Side-chain replacements in a minibinder for small nuclear ribonucleoprotein F

The target is the eukaryotic small nuclear ribonucleoprotein F: MSSLPLNPKPFLNGLTGKPVMVKLKWGMEYKGYLVSVDGYMNMQLANTEEYIDGALSGHLGEVLIRCNNVLYIRGVEEEEEDGEMRE

The starting binder, and the first baseline, is this 93-residue design: MRTFRREIERVVEYEGYRYRLRGRAQHVDDGDEVEALSIWRGTVRIEREGEPPRRMSLFTLFATQPPEFRDEAWARWFEAADEAAEEYRRERR

This is the structural model for those sequences.
């Protein structure tokens, strides 16, 4: 994980294919897999869940997100503990 | 602040086919601005004279279509969402 991106497009390309959390300006969050980013930094997420005030509010599936509404995006860990070590 | 949703549709022609894009746009109204946030439940119907219509998911379109078409499809979907926002603004007054 790099520290701070000087240009978010290369950082977003590095997250492609990985789970991400996208925080929108108005307080909702979308958690899903980053499928694609276009030249305007618009994003397509797969298997996307919507969170409002930290609570799951819906499962949206495939979502296109307009970049101008994004406050930040970050990578998230998958549930790697779920089935890899214990069982 | 409030949010609302609109069903949207846009047709894009590419290489002799008509691609009918449909989806549900989520919008926000913060009292001053109305913005399209995202589009979800996107489907693509592919139409051509003399052929039965076919369907493609949003995921399939972005995985299999050339970048210039994908970029146009993104633009056209948000165009439709922006038009819905303008209609809402006119009704809101």
């Amino acid at each position: 994980m790099s520290s701070l991106p000087l240009n978010p497009k290369p950082f977003l390309n590095g997250l492609t294919g990985k789970p991400v959390m996208v925080k929108l300006k108005w307080g909702m969050e979308y958690k899903g897999y980053l499928v694609s980013v276009d030249g305007y930094m618009n994003m397509q997420l797969a298997n996307t869940e919507e969170y409002i005030d930290g609570a799951l509010s819906g499962h949206l599936g495939e979502v296109l997100i307009r970049c101008n509404n994004v406050l930040y995006i970050r990578g998230v860990e998958e549930e790697e503990e779920d089935g890899e070590m214990r069982e | 602040m409030r949010t609302f949703r609109r069903e949207i549709e846009r047709v894009v022609e590419y290489e002799g086919y008509r691609y009918r894009l449909r989806g549900r746009a989520q919008h926000v109204d913060d009292g001053d601005e109305v913005e399209a946030l995202s589009i979800w439940r996107g489907t693509v119907r592919i139409e051509r004279e003399g052929e039965p219509p076919r369907r493609m998911s949003l995921f399939t379109l972005f995985a299999t279509q050339p970048p210039e078409f994908r970029d146009e499809a993104w633009a056209r979907w948000f165009e439709a969402a922006d038009e819905a926002a303008e209609e809402y603004r006119r009704e809101r007054r």

All structures and outcomes here come from comparing computer predictions of the complex, and none has been measured.

Binder residue W40, on the third strand, rests against the target's L60 and V63. Would W40I hurt the binder's grip? No, it is predicted to improve it greatly, and this mutant becomes the baseline. Isoleucine keeps the contact with target L60 and gives up V63, while the binder's neighboring I39 settles against target L64. Some contacts from the binder's helices disappear, so the gain may reflect a better fit of the strand, where a compact, beta-branched side chain is at home.

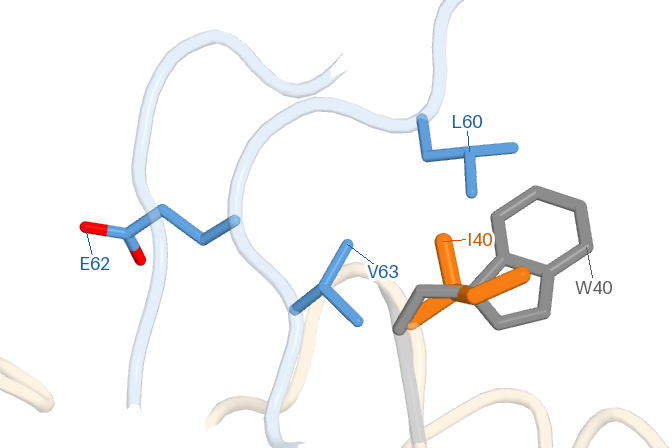
W40I beside target L60, E62 and V63, with the old side chain in gray, the new one in orange and target residues in blue. The close-ups each come from a single predicted structure, whose polar contacts are dashed; only those that persist from model to model count as bonds in the text.

On the same strand, E35 touches target W26, and the backbone of A36 hydrogen bonds to target N69. How does predicted affinity change with E35L and A36R together? It falls sharply, and the pair is dropped. The mutant cannot be placed reliably on the target, so there are no contacts to interpret and neither replacement can be singled out.

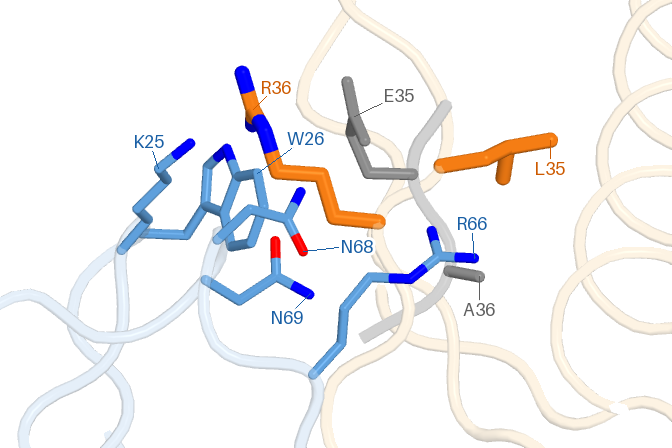
E35L and A36R laid onto the earlier design's pose, near target W26, R66 and N69.

The binder's I40 now leans on target L60. Is the I40M mutant a weaker or stronger partner? Much weaker, the prediction suggests, so isoleucine stays. Methionine still reaches target L60, but binder I39 loses its side-chain contact with target L64. That contact is also missing with tryptophan at 40, which suggests that isoleucine helps seat the adjoining stretch of strand.

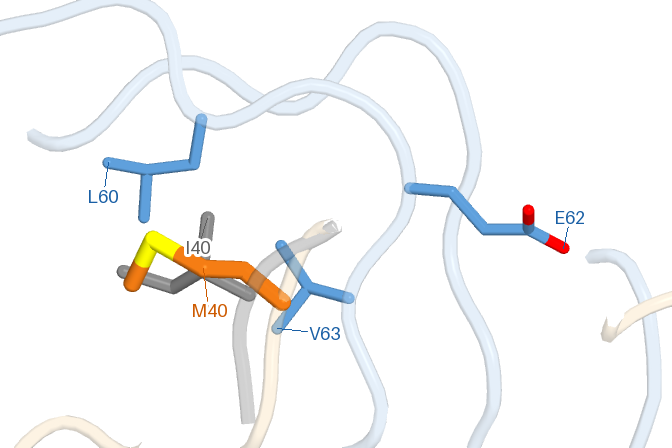
I40M with target L60, E62 and V63.

Suppose A36, whose backbone bonds to target N69, takes the replacement A36V. Is binding predicted to drop? Yes, and the baseline keeps alanine. The backbone bond survives, and binder F62 even gains a contact with target Q44, so the contacts do not explain the loss.

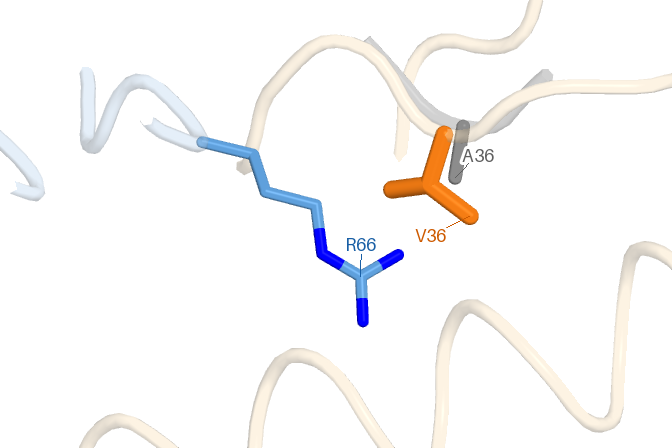
A36V next to target R66.

With E35 against target W26 and A36 bonded to target N69, what are E35W and A36H likely to do? They are expected to diminish binding greatly, and neither is kept. Tryptophan still meets target W26, while histidine retains the backbone bond and also touches and hydrogen bonds to target R66. Extra contacts evidently need not make a better interface. Bulk at 36 may be the trouble, though the paired change leaves that open.

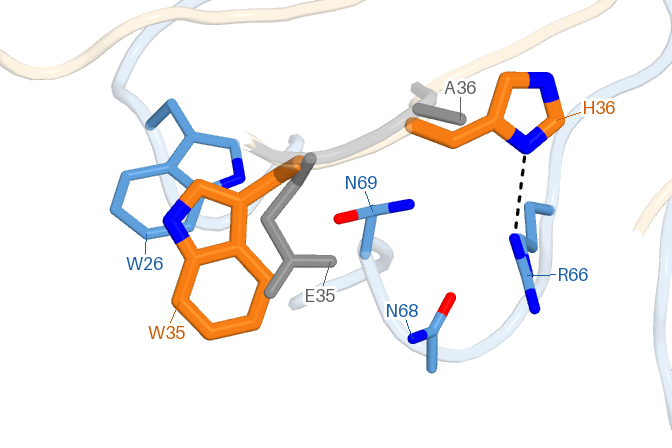
E35W and A36H among target W26, R66, N68 and N69.

Q26, on the binder's second strand, hydrogen bonds to target E50, and F78, on its second helix, lies against target L64 and R66. Would ordering Q26A with F78D give a better binder? No, a far worse one by prediction, so the baseline stands. Alanine makes no steady contact. Aspartate forms a salt bridge with target R66 but leaves L64, and binder D82 loses its own bridge to that arginine. Either the lost hydrogen bond or the lost hydrophobic cover could contribute.

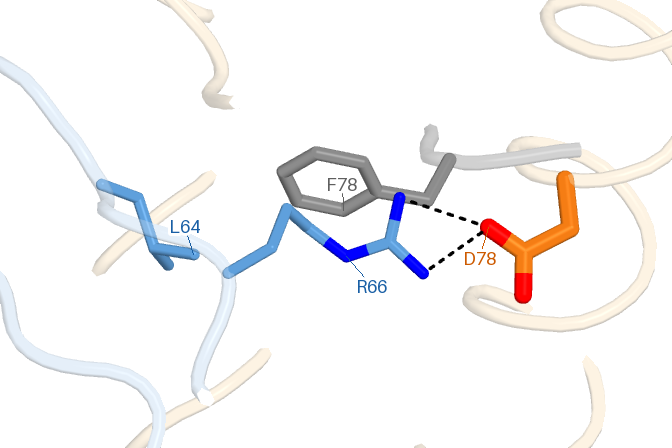
F78D with target L64 and R66.

Would F78N alone, replacing the ring that covers target L64 and R66, hurt the binder's grip? Yes, modelled binding weakens greatly, and phenylalanine stays. Asparagine only grazes target R66 and no longer reaches L64. This mutant isolates position 78, and it suggests that a small polar group cannot stand in for the broad nonpolar face of the ring.

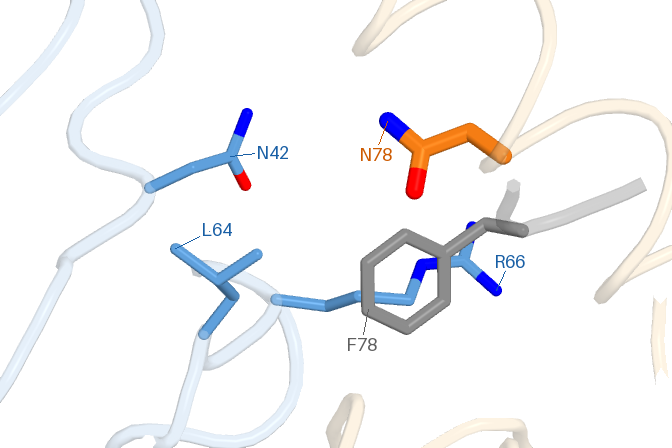
F78N near target N42, L64 and R66.

Back on the third strand, A36 holds target N69 through its backbone. What happens to predicted affinity with A36Y? It falls steeply, and the mutant is set aside. Tyrosine keeps the backbone bond and presses against target R66, which loses its salt bridge to binder D82. The ring may disturb the arginine, and since valine also does worse than alanine, the position seems to prefer a small side chain.

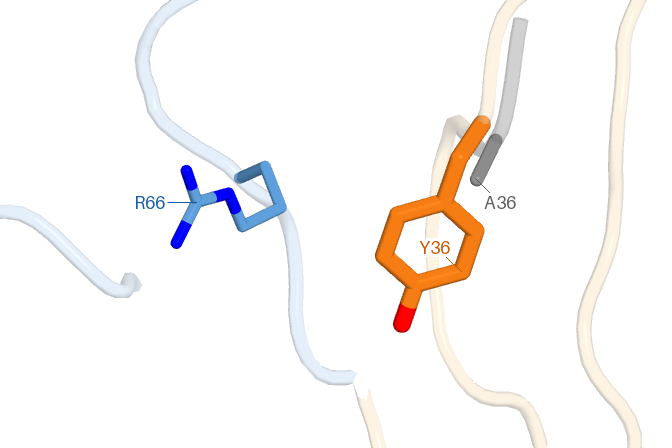
A36Y beside target R66.

Binder F78 contacts target L64 and R66, and binder D82 pairs with the charge of that arginine. Do F78L and D82H make a weaker or stronger partner? A much weaker one in the model, so both are discarded. Leucine touches target R66 but misses L64, and histidine finds no lasting contact. The shorter hydrophobic reach and the missing salt bridge are both plausible causes.

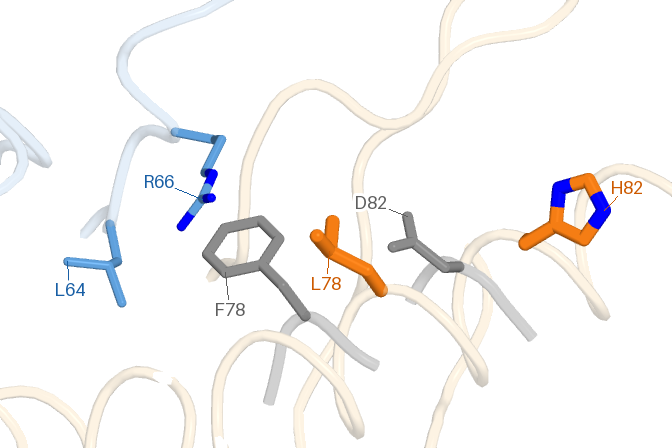
F78L and D82H with target L64 and R66.

T3, on the binder's first strand, touches target M28, while F62, on its first helix, touches target L64. If T3I and F62L are introduced, is binding predicted to drop? Yes, and the baseline is unchanged. Isoleucine keeps target M28 and adds I52, while leucine trades target L64 for Q44. Less cover over target L64 may outweigh the added contact, but the two effects cannot be separated.

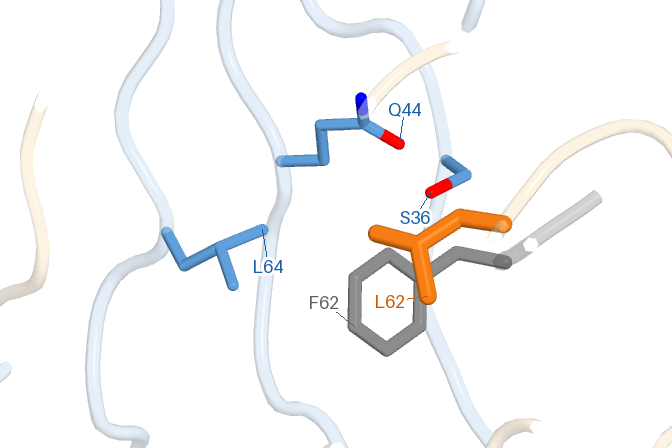
F62L near target S36, Q44 and L64.

Binder I39 meets target L64 with both its side chain and a hydrogen bond between their backbones. What is I39F likely to do to binding? The prediction is a large loss, so isoleucine remains. Phenylalanine preserves both interactions, and binder F59 gains contacts with target Q44 and L45. The contacts give no clear cause, although a larger ring might shift how the strand and helices sit.

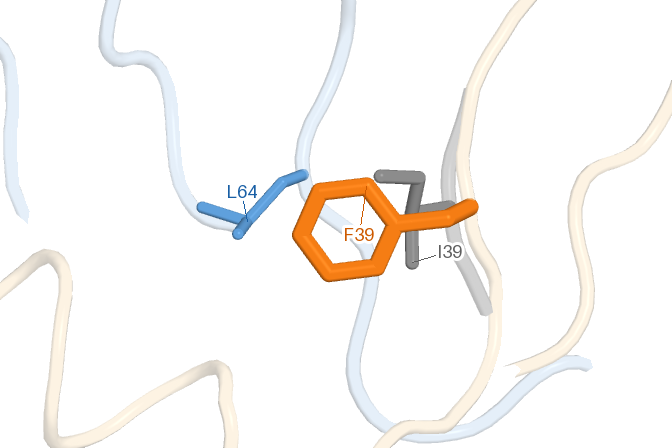
I39F against target L64.

Next door, S38 touches target Y30 and hydrogen bonds to it. Would ordering S38L give a better binder than the baseline? Yes, it is predicted to be better, and S38L joins W40I in the baseline. Leucine gives up the hydrogen bond but stays against target Y30 and extends to I65. This patch of the target is largely nonpolar, so burying it is probably worth more than the bond from serine.

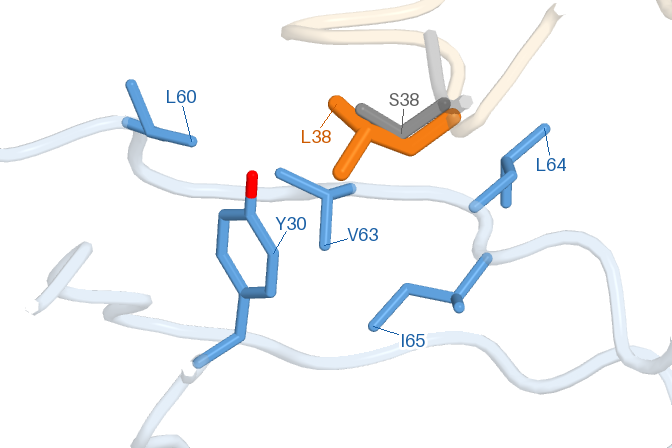
S38L among target Y30, L60, V63, L64 and I65.

D30, in a binder loop, only brushes target W26. Would D30L hurt the binder's grip? No, computed binding holds about steady, and the replacement is not carried forward. Leucine makes fuller contact with target W26, but binder E35 loses its contact with the same ring. One interaction may simply be substituting for another.

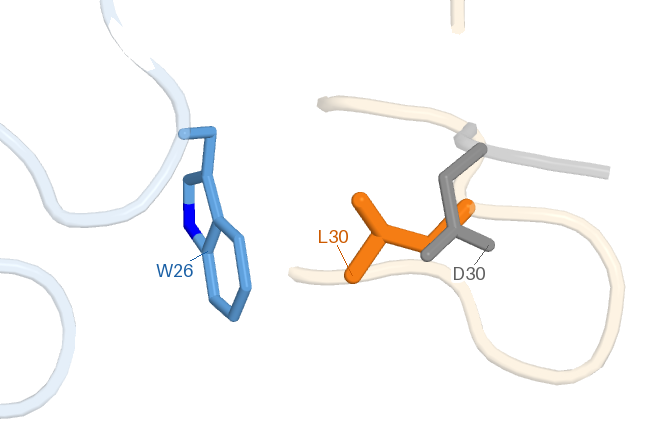
D30L beside target W26.

On the second helix, W74 spreads over target D38, N42, M43, Q44 and L64, and W77 touches target L64. How does predicted affinity respond to W74I with W77L? It rises, and both enter the baseline. Isoleucine retains target D38, N42 and L64, while leucine has no steady contact. Binder R41 now touches target L60 and hydrogen bonds to the backbone of target H59, and binder F59 meets target V35, though binder L58 and F62 lose contacts. Shedding bulk may let the binder settle differently, but neither replacement can claim the credit alone.

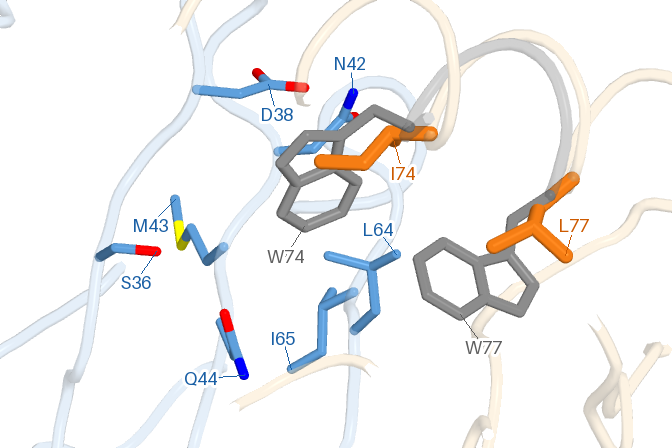
W74I and W77L with target D38, N42, M43, Q44 and L64.

F59, on the first helix, sits against target V35, Q44 and E62. Is the F59Y mutant a weaker or stronger partner? Apparently neither, going by the prediction, and the baseline keeps phenylalanine. Tyrosine touches the same target residues, which suggests that the ring does the work and the hydroxyl adds little.

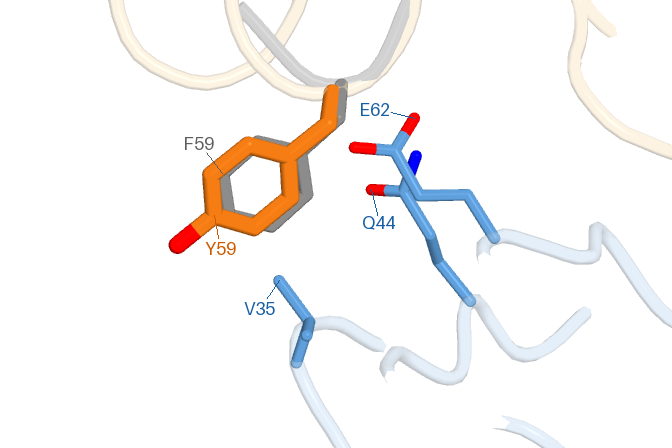
F59Y with target V35, Q44 and E62.

In this baseline, F78 still lies across target L64 and R66. Assume F78D is introduced by itself: is binding predicted to drop? Yes, and the replacement is left out. Aspartate touches target R66 and forms a salt bridge with it, but the contact with target L64 goes, as does that between binder I74 and target N42. Charge pairing seems not to repay the lost nonpolar surface.

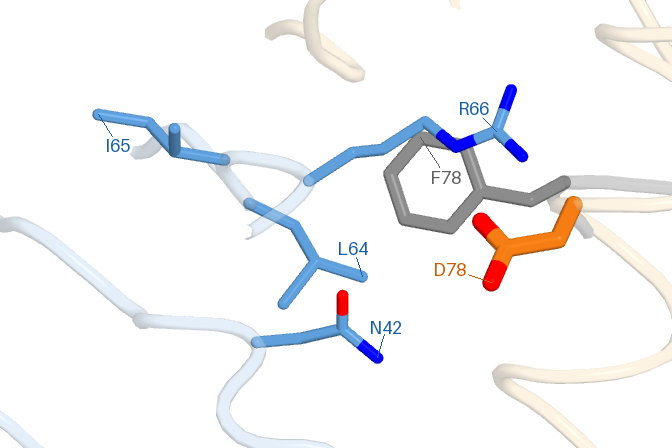
F78D near target N42, L64, I65 and R66.

Binder I39 holds target L64 by backbone and side chain, while binder D71 sits near the like charge of target D38. What are I39N and D71Y likely to do? They are expected to diminish binding, and neither is adopted. Asparagine keeps the backbone bond but loses the side-chain contact. Tyrosine removes the close pairing of negative charges and touches target Y40. Any benefit there may be outweighed by putting a polar group beside target L64.

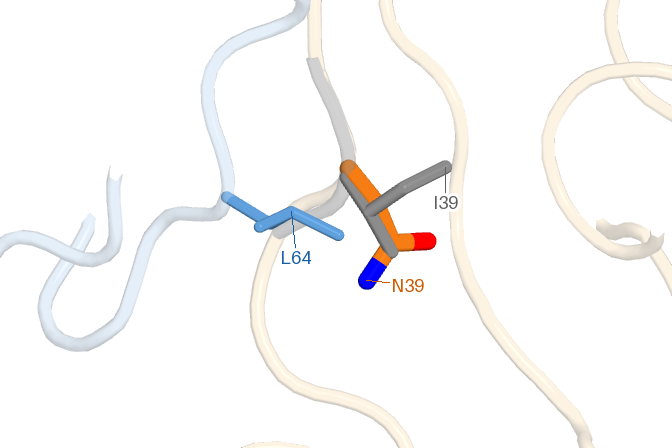
I39N beside target L64.

E35 touches target W26, and I39 is paired with target L64. Would ordering E35L with I39Y give a better binder? No, the model makes it far worse, and the baseline holds. Leucine has no steady contact, and tyrosine only skims target V63 and L64, without the backbone bond. Binder R41 also loses its hydrogen bonds to target H59 and E62, so the strand pairing appears to loosen. The I39F result points toward the ring, though E35L may share the blame.

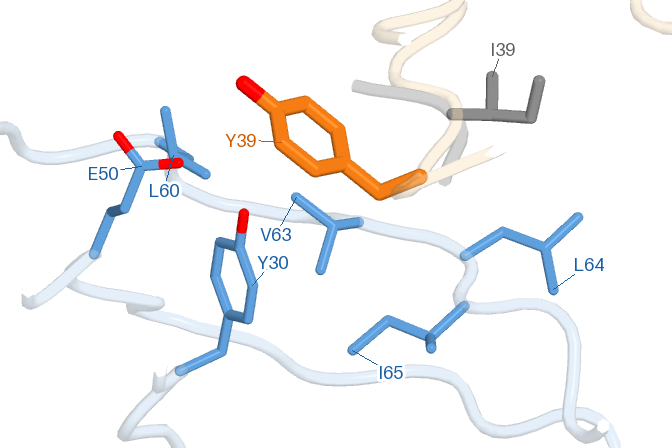
I39Y among target Y30, L60, V63, L64 and I65.

Would F78E, which puts a longer acidic side chain where the ring meets target L64 and R66, hurt the binder's grip? Yes, it is predicted to weaken binding, and F78 stays. Glutamate hydrogen bonds to target N42 and forms a salt bridge with R66, yet it misses L64, and binder R41 loses contacts with target H59 and L60. Every replacement tried at 78 gives up target L64, which is the likeliest common cause.

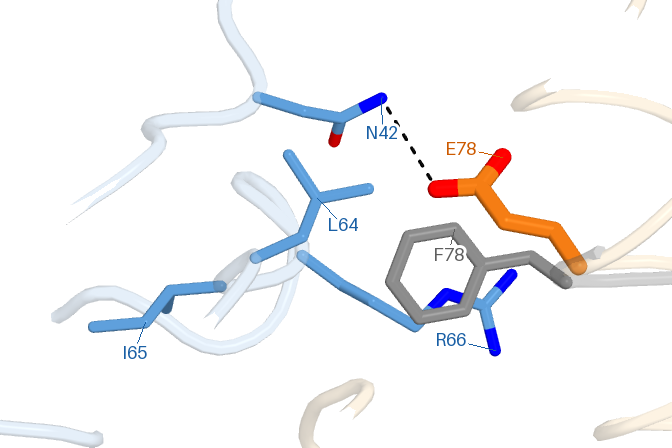
F78E with target N42, L64, I65 and R66.

The best design of the series carries S38L, W40I, W74I and W77L. It has a confidently modelled interface and is predicted to bind far better than the start. Its sequence is: MRTFRREIERVVEYEGYRYRLRGRAQHVDDGDEVEALLIIRGTVRIEREGEPPRRMSLFTLFATQPPEFRDEAIARLFEAADEAAEEYRRERR

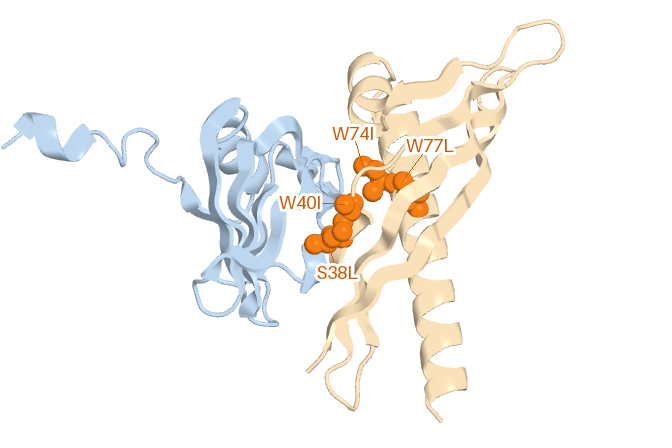
The whole final complex, with the target in pale blue, the binder in pale orange and the side chains that differ from the start as orange spheres.

The predictions favor a binder that lays a strand along this target, with the backbones of binder residues 36, 37, 39 and 41 hydrogen bonding to target N69, R66, L64 and E62, respectively. That strand does best with medium-sized aliphatic side chains: leucine at 38 against target Y30 and I65, isoleucine at 39 against target L64, and isoleucine at 40 against target L60. Position 36 does best as alanine.

On the binder's helices, the predictions favor phenylalanine at 78 to span target L64 and R66, probably helped by an aspartate at 82 that pairs with the arginine. Isoleucine at 74 and leucine at 77 are preferred, as a pair, to tryptophans, and either phenylalanine or tyrosine serves at 59. A leucine at 30 against target W26 brings no predicted gain. The things to avoid are larger residues at 36, aromatic rings at 39, tryptophan or methionine at 40, and polar or acidic residues at 78, even when they offer a new salt bridge.